The binder covered a broad surface of its target, a YqcI/YcgG family protein from Bdelloidea: a strand near the N-terminus, a largely hydrophobic patch of sheet beside it, and the surrounding helices and loops. It was a minibinder of 92 residues that met this surface with three helices, a short strand and their connecting loops.

Target sequence: MFTTYVACFRTPKDVSEDIFETLLWKQLRLLHKDDVENGMTWAENYSDDPLDPNFGFSVGGRAFFIVGLHPNSSRRAGQFLAPCLVFNSHDQFTNLRRLNIMSEIRQVVRNADLRENGSINPNLIPNDNKSSAFEYSGKLIDPDWTPDFKSRYKKTN

Starting binder sequence: SVKLSSLKTLEEYESYVRRVKEKFLEKLRKWLNGEDDNDDDVIGYKDSDDDGENGDVNLALALFFFMKSIFLAMGNDSDDDVIELVAKILSQ

In silico complex, binder last:
């Protein structure tokens, strides 16, 4: 089973990368607030701290890695008809391994990524000890910026 | 409308995925332009356990965006490569 959700927004249509990043994290904060108010807990085995390399954004008790698409993305591959958030369940990688398709993915990605030395990472980032949250919006990482998100759970058990 | 279970060749799966992607983009474009009867400010897609034609379409879309997300992270901007890979997954 593959679990990916897509939410596309009619407005604002023509957002800059900075505005898109702000709106993305605003939306994630609203989703988290709703989860807390509905008695949900953070997804098991994933950190709720966006600075932690094991961070996974939790909605409905499931961890997702998120990719933002929008018309003005500086990444050509991130350009899309409308601002969208793609929520990819981390569980999907288990299904890919069962189908024995991971080698084909690595070959296609490796051929495309010869300049980057990237490997397939469940958090969709290079192995550099950073959370994938820094890349959710698709904007180039600013060394002085961190995700505008704080878990409403103050202390982990 | 075509069910995934009726497809035989990789080329048929690729055509199916391409058509599903194109229909989604057409619906999205109409919605953005006010040409759709849906006035919501947000339109969503969600996977489905439905085993009918809507379930097949939703599965193809979910896989398309999942593979697109992976390829984006790795710098690949070819939707044709994404479609080919989704077709291979569906054919298994």
């Amino acid at each position: 089973m593959f679990t990916t959700y897509v939410a596309c927004f009619r407005t604002p249509k023509d957002v800059s990368e900075d505005i898109f990043e702000t709106l993305l994290w605003k939306q994630l904060r609203l989703l988290h607030k709703d989860d807390v108010e509905n008695g949900m807990t953070w997804a098991e085995n994933y950190s709720d701290d966006p600075l932690d390399p094991n961070f996974g954004f939790s909605v409905g008790g499931r961890a997702f890695f998120i990719v933002g698409l929008h018309p003005n993305s500086s990444r050509r591959a991130g350009q899309f008809l409308a601002p969208c958030l793609v929520f990819n369940s981390h569980d999907q990688f288990t299904n890919l391994r069962r189908l024995n398709i991971m080698s084909e993915i690595r070959q296609v990605v490796r051929n495309a990524d010869l300049r980057e030395n990237g490997s397939i990472n469940p958090n969709l980032i290079p192995n550099d000890n950073k959370s994938s949250a820094f890349e959710y919006s698709g904007k180039l990482i600013d060394p002085d910026w961190t995700p505008d998100f704080k878990s409403r759970y103050k202390k982990t058990n | 409308s075509v069910k995934l279970s009726s497809l035989k060749t990789l080329e048929e799966y690729e055509s199916y995925v391409r058509r599903v992607k194109e229909k989604f983009l057409e619906k999205l474009r109409k919605w953005l332009n006010g040409e759709d009867d849906n006035d919501d400010d947000v339109i969503g897609y969600k996977d489905s356990d439905d085993d009918g034609e809507n379930g097949d379409v939703n599965l193809a879309l979910a896989l398309f965006f999942f593979m697109k997300s992976i390829f984006l992270a790795m710098g690949n901007d070819s939707d044709d490569d994404v479609i080919e890979l989704v077709a291979k997954i569906l054919s298994q």

All structures and outcomes described here were predicted computationally, and none was checked by experiment. Each variant made one replacement in the running best, initially the starting design, and was compared with it.

## Variant 1: R29V

Arg29, in the binder's first helix, only grazed target Leu81. With valine in its place, predicted binding was essentially unchanged, and the replacement was set aside. Val29 grazed the same leucine, suggesting that arginine's length and charge had contributed little.

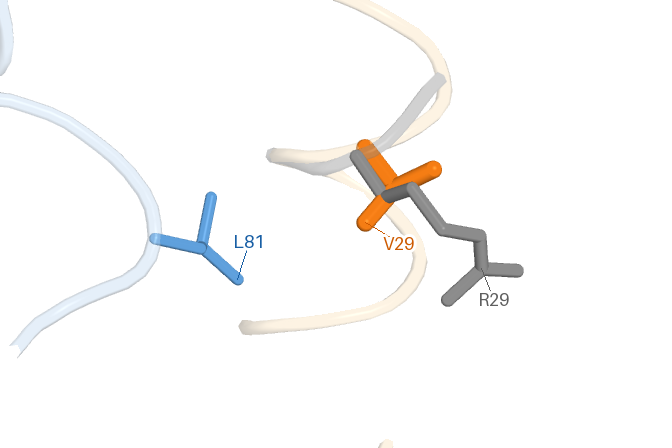
R29V beside target Leu81, with the old side chain in gray, the new one in orange and the target in blue. Throughout, dashed lines are the polar contacts of just the one model drawn; only those that persist from model to model count as bonds in the text.

## Variant 2: I43A

Ile43, in the binder's strand, lay against target Cys8 and shared a backbone hydrogen bond with it. The calculation neither favored nor disfavored alanine, so isoleucine stayed. Ala43 lost the packing but retained the hydrogen bond. Strands pair through their main chains, and that pairing probably mattered more here than the side chain.

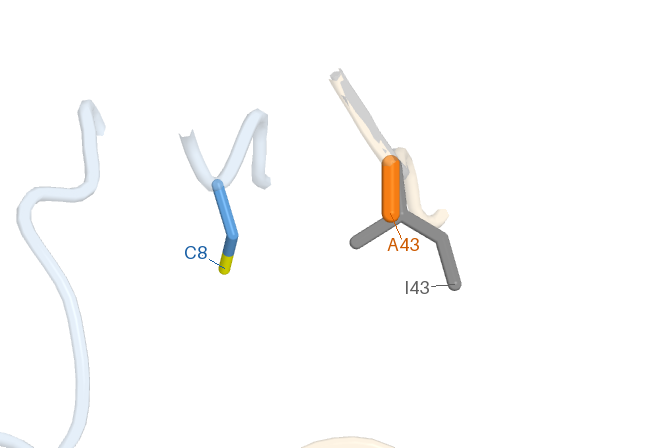
I43A in the binder's strand, with target Cys8.

## Variant 3: L72Q

In the binder's second helix, Leu72 touched target Val67, Ala77 and Gly78. Glutamine was expected to leave affinity about the same and was not adopted. Gln72 kept those neighbors, and its backbone formed a hydrogen bond to target Arg75. Its methylene groups may have supplied enough of leucine's nonpolar surface.

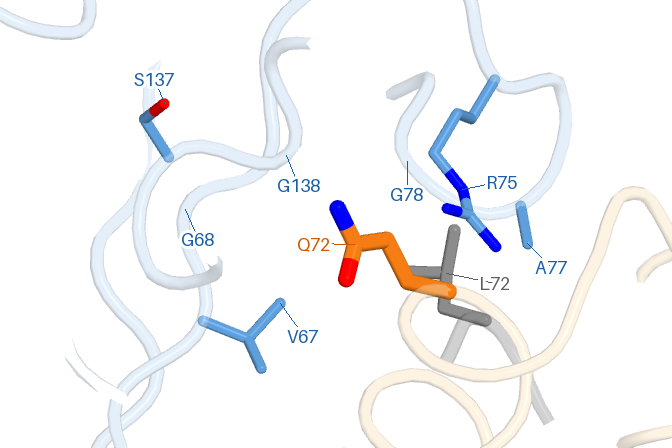
L72Q among target Val67, Arg75, Ala77 and Gly78.

## Variant 4: F66W

Binder Phe66, also in the second helix, sat among target Phe2, Phe65, Asn88, Gln92, Phe93 and Leu96. Tryptophan was predicted to destabilize the complex, and phenylalanine was retained. Trp66 no longer touched target Phe65, while neighboring binder Met67 lost target Leu96. The larger ring system probably fitted this pocket less well and disturbed the packing next to it.

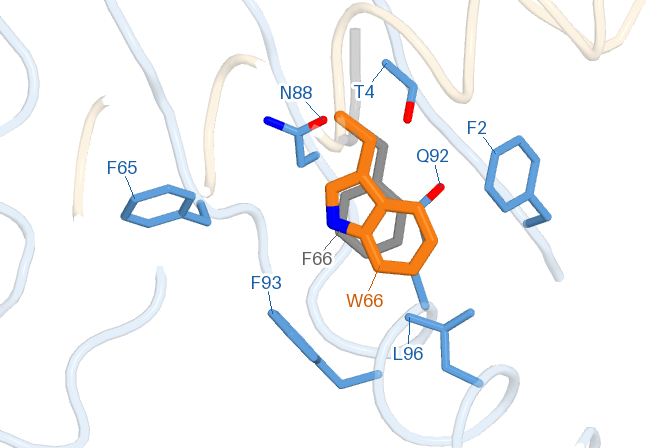
F66W surrounded by target Phe2, Phe65, Asn88, Gln92, Phe93 and Leu96.

## Variant 5: D81E

Asp81, in the binder's third helix, rested against target Val108. Lengthening it to glutamate made no appreciable difference to predicted binding, and the running best stood. Glu81 kept the negative charge but only brushed the valine, so this contact between an acid and a nonpolar side chain was probably worth little.

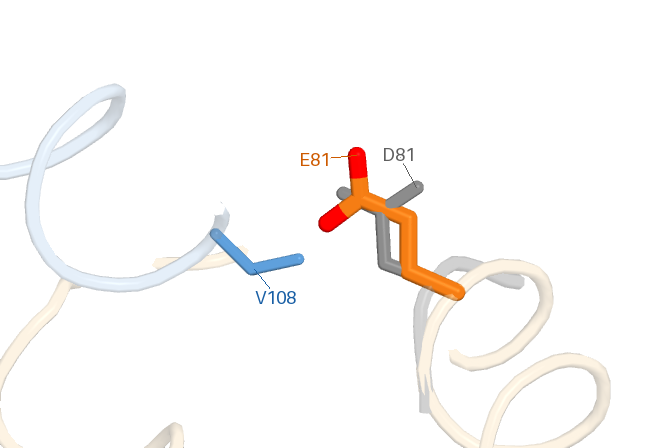
D81E next to target Val108.

## Variant 6: G44V

Gly44, in the binder's strand, made only glancing contact with target Val6 and Ala7. Predicted binding was stronger with valine, and this variant became the running best.

Val44 packed against target Ala7. Elsewhere, binder Tyr45 shifted from target Val6 to Cys8, binder Phe65 reached target Leu69, and binder Asp81 formed a salt bridge with target Arg115, although binder Phe66 lost target Phe65. Glycine is flexible and offers no side chain for packing, whereas beta-branched valine prefers an extended backbone. The replacement may therefore have both steadied the paired strand and buried more surface.

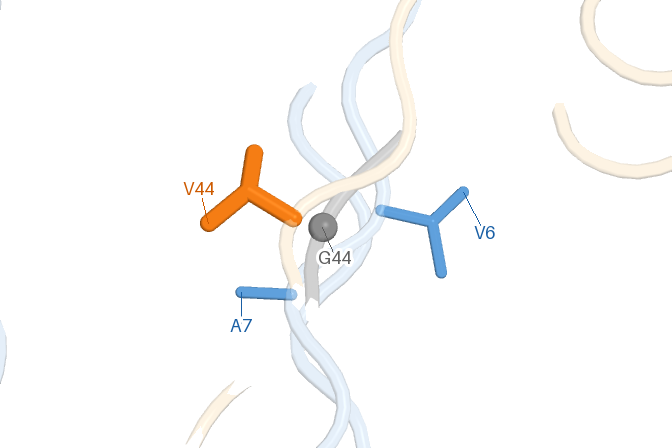
G44V alongside target Val6 and Ala7.

## Variant 7: V2S

Val2, in the binder's N-terminal loop, had no lasting contact with the target. The calculation was indifferent to serine, leaving the G44V design as the running best. Ser2 found no steady partner either, and the position was presumably too remote for its polarity to matter.

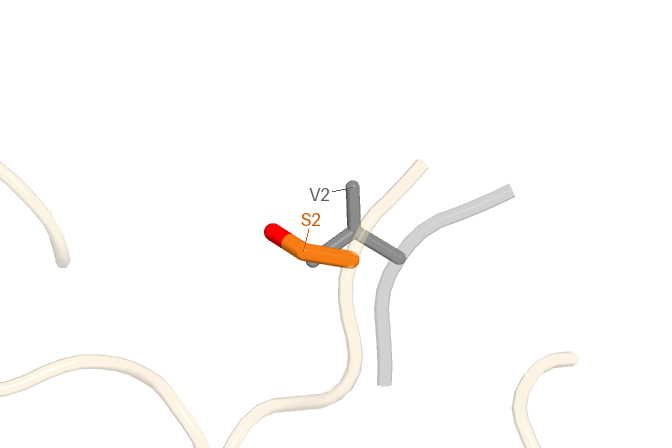
V2S, with no target residue near enough to be drawn.

## Variant 8: F71V

From the binder's second helix, Phe71 contacted target Val108 and Val109. Expected affinity held roughly level with valine, which was not carried forward. Val71 touched only Val108 of that pair, and binder Leu85 now packed there too, among other shifts. Such repacking may have offset the loss of the ring.

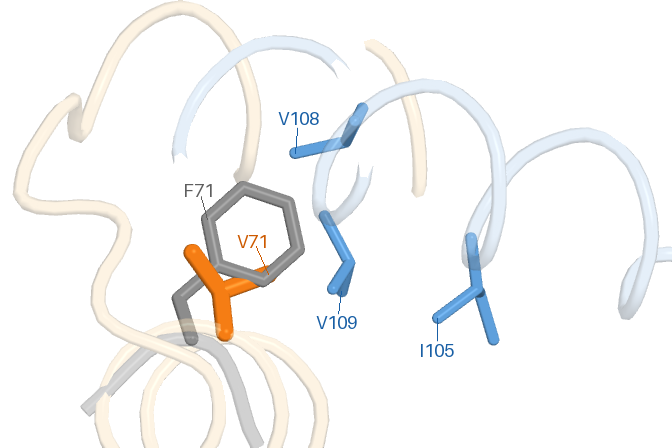
F71V facing target Ile105, Val108 and Val109.

## Variant 9: F65Y

The binder's own Phe65, in the second helix, nestled among target Val6, Leu69, Phe80 and Val86. Tyrosine was predicted neither to stabilize nor to destabilize the complex, so phenylalanine remained. Tyr65 kept all these partners, suggesting that the ring did the work and the added hydroxyl was merely tolerated.

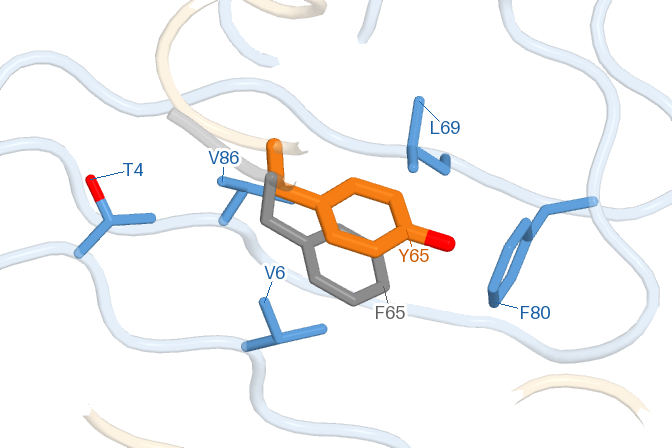
F65Y among target Val6, Leu69, Phe80 and Val86.

## Variant 10: L72Y

In the running best, binder Leu72 touched target Val67, Arg75, Ala77 and Gly78, and its backbone hydrogen-bonded to that arginine. Tyrosine left predicted binding much as it was and was not kept. Tyr72 additionally reached target Gly138, but the hydrogen bond disappeared, as did one from binder Lys68 to the backbone of target Ala77. Together with the glutamine result, this suggested a site that accommodated quite different side chains.

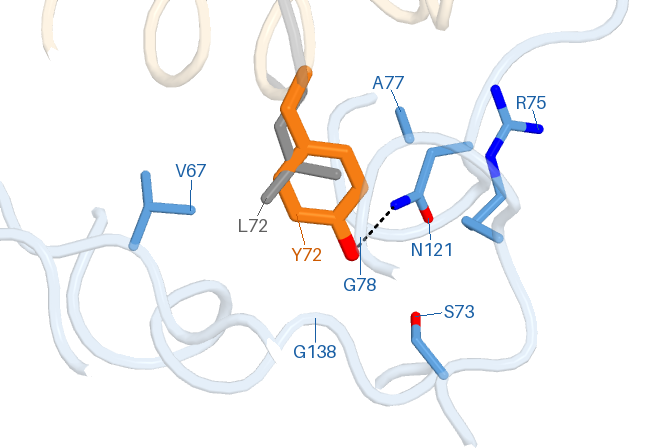
L72Y with target Val67, Arg75, Ala77, Gly78 and Gly138.

## Variant 11: L63V

Leu63, in the binder's second helix, leaned on target Phe2. The calculation showed no real preference between leucine and valine, and leucine stayed. Val63 still reached the ring, so a shorter hydrophobic side chain apparently sufficed.

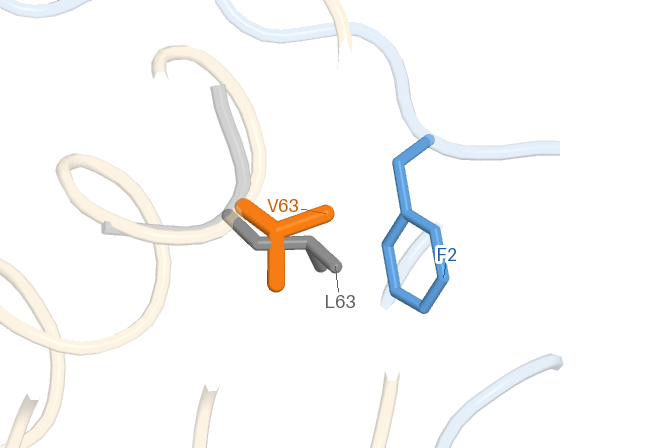
L63V beside target Phe2.

## Variant 12: D81L

Binder Asp81 now had a salt bridge to target Arg115 as well as its contact with target Val108. Leucine was expected neither to enhance nor to reduce affinity, and it was passed over. The new side chain merely skimmed the arginine, while binder Leu59 gained and binder Phe66 lost contact with target Phe2. The salt bridge probably offered little net benefit, as often happens when charges must shed water to pair.

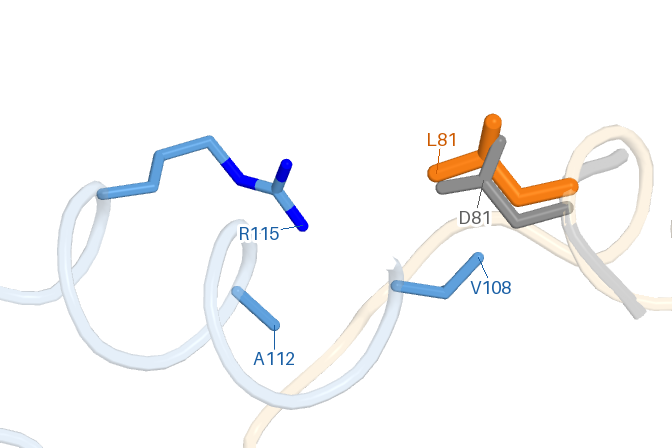
D81L near target Val108, Ala112 and Arg115.

## Variant 13: N76W

Asn76, in the loop after the binder's second helix, lay against target Ala112. The predicted stability of the complex was similar with tryptophan, so asparagine was retained. Trp76 kept that contact and extended to target Glu116. Laying a large ring against a charged side chain may have added little useful hydrophobic burial.

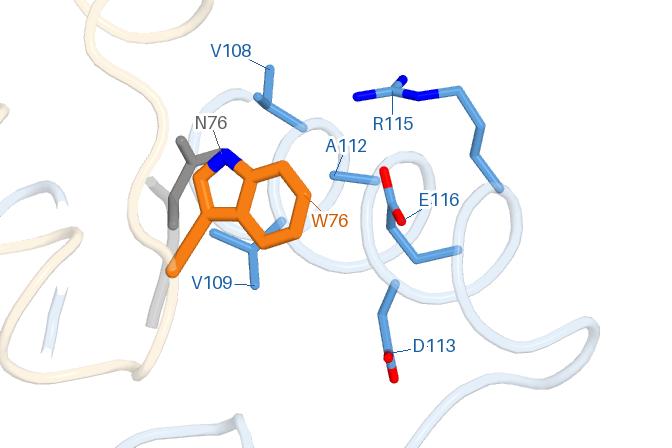
N76W with target Ala112, Glu116 and neighboring residues.

## Variant 14: S78P

Further along the same binder loop, Ser78 made marginal contact with target Glu116. Proline was disfavored by the calculation and was discarded. Pro78 packed against target Ala77, so the contacts alone did not explain the result. Proline restricts the backbone and lacks an amide hydrogen, either of which might have upset the loop's preferred shape.

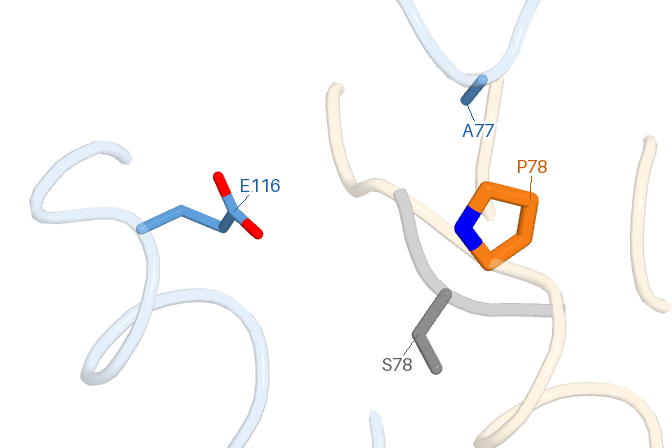
S78P with target Ala77 and Glu116.

## Variant 15: D77G

Binder Asp77, also in this loop, rested on target Arg76 and hydrogen-bonded to the backbone of target Ala77. Its replacement by glycine was expected to enhance affinity, and it joined G44V in the running best.

Gly77 bonded to target Ala77 main chain to main chain. Binder Lys68 gained a hydrogen bond to the backbone of target Gln79, binder Leu59 reached target Phe2, and binder Phe71 moved from target Val108 to Ala112, while binder Leu72 and Met74 lost some packing. Glycine can adopt backbone angles that strain other residues, which may have let the loop settle more comfortably against the target.

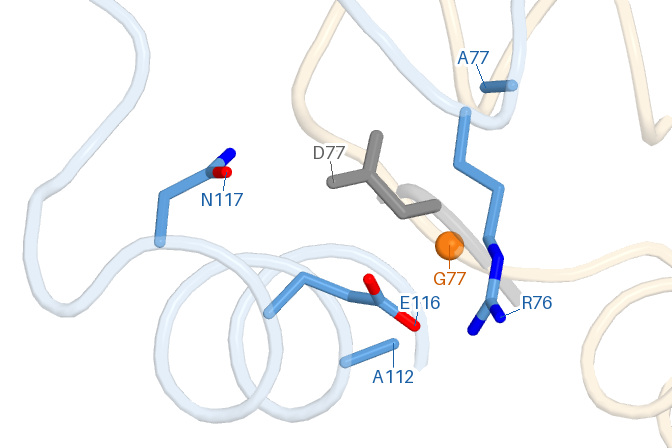
D77G with target Arg76, Ala77, Ala112, Glu116 and Asn117.

## The best design and what the target wanted

The best design overall carried G44V and D77G, and its predicted binding was far stronger than that of the starting design. Its interface was modelled with confidence.

Final binder sequence: SVKLSSLKTLEEYESYVRRVKEKFLEKLRKWLNGEDDNDDDVIVYKDSDDDGENGDVNLALALFFFMKSIFLAMGNGSDDDVIELVAKILSQ

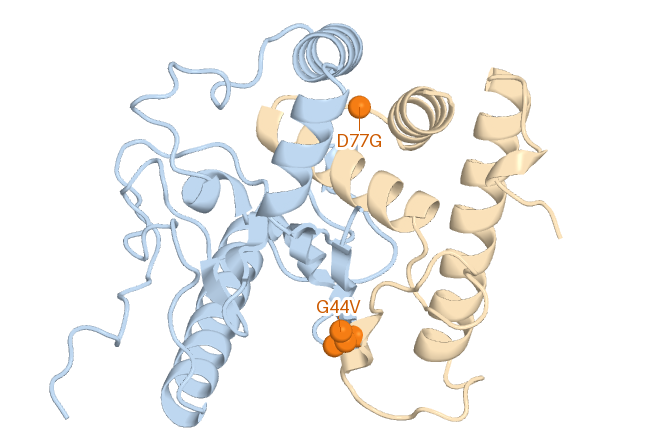
The whole final complex, with the target in pale blue, the binder in pale orange and the side chains that differ from the start as orange spheres.

The predictions favored a binder that combined strand pairing with hydrophobic packing. The backbones of binder Ile43 and Tyr45 paired with target Cys8 and Val6, and between them a strand-forming valine was preferred to glycine. Binder Phe65 and Phe66 placed aromatic rings in largely nonpolar pockets, with tyrosine also acceptable at 65. Binder Leu25, Leu28, Trp31 and Leu32 covered the patch around target Cys8, Phe80 and Leu81, while binder Lys68 and Ser69 supplied hydrogen bonds, although no variant probed these positions.

In the binder loop facing target Ala77, the calculation favored glycine at 77, apparently for its backbone freedom. It was largely indifferent to the replacements tried at binder positions 2, 29, 43, 63, 71, 72, 76 and 81, even when they added contacts. The choices to avoid, according to the predictions, were a bulky tryptophan at binder position 66, a rigid proline at 78 and a flexible glycine at 44 in the pairing strand.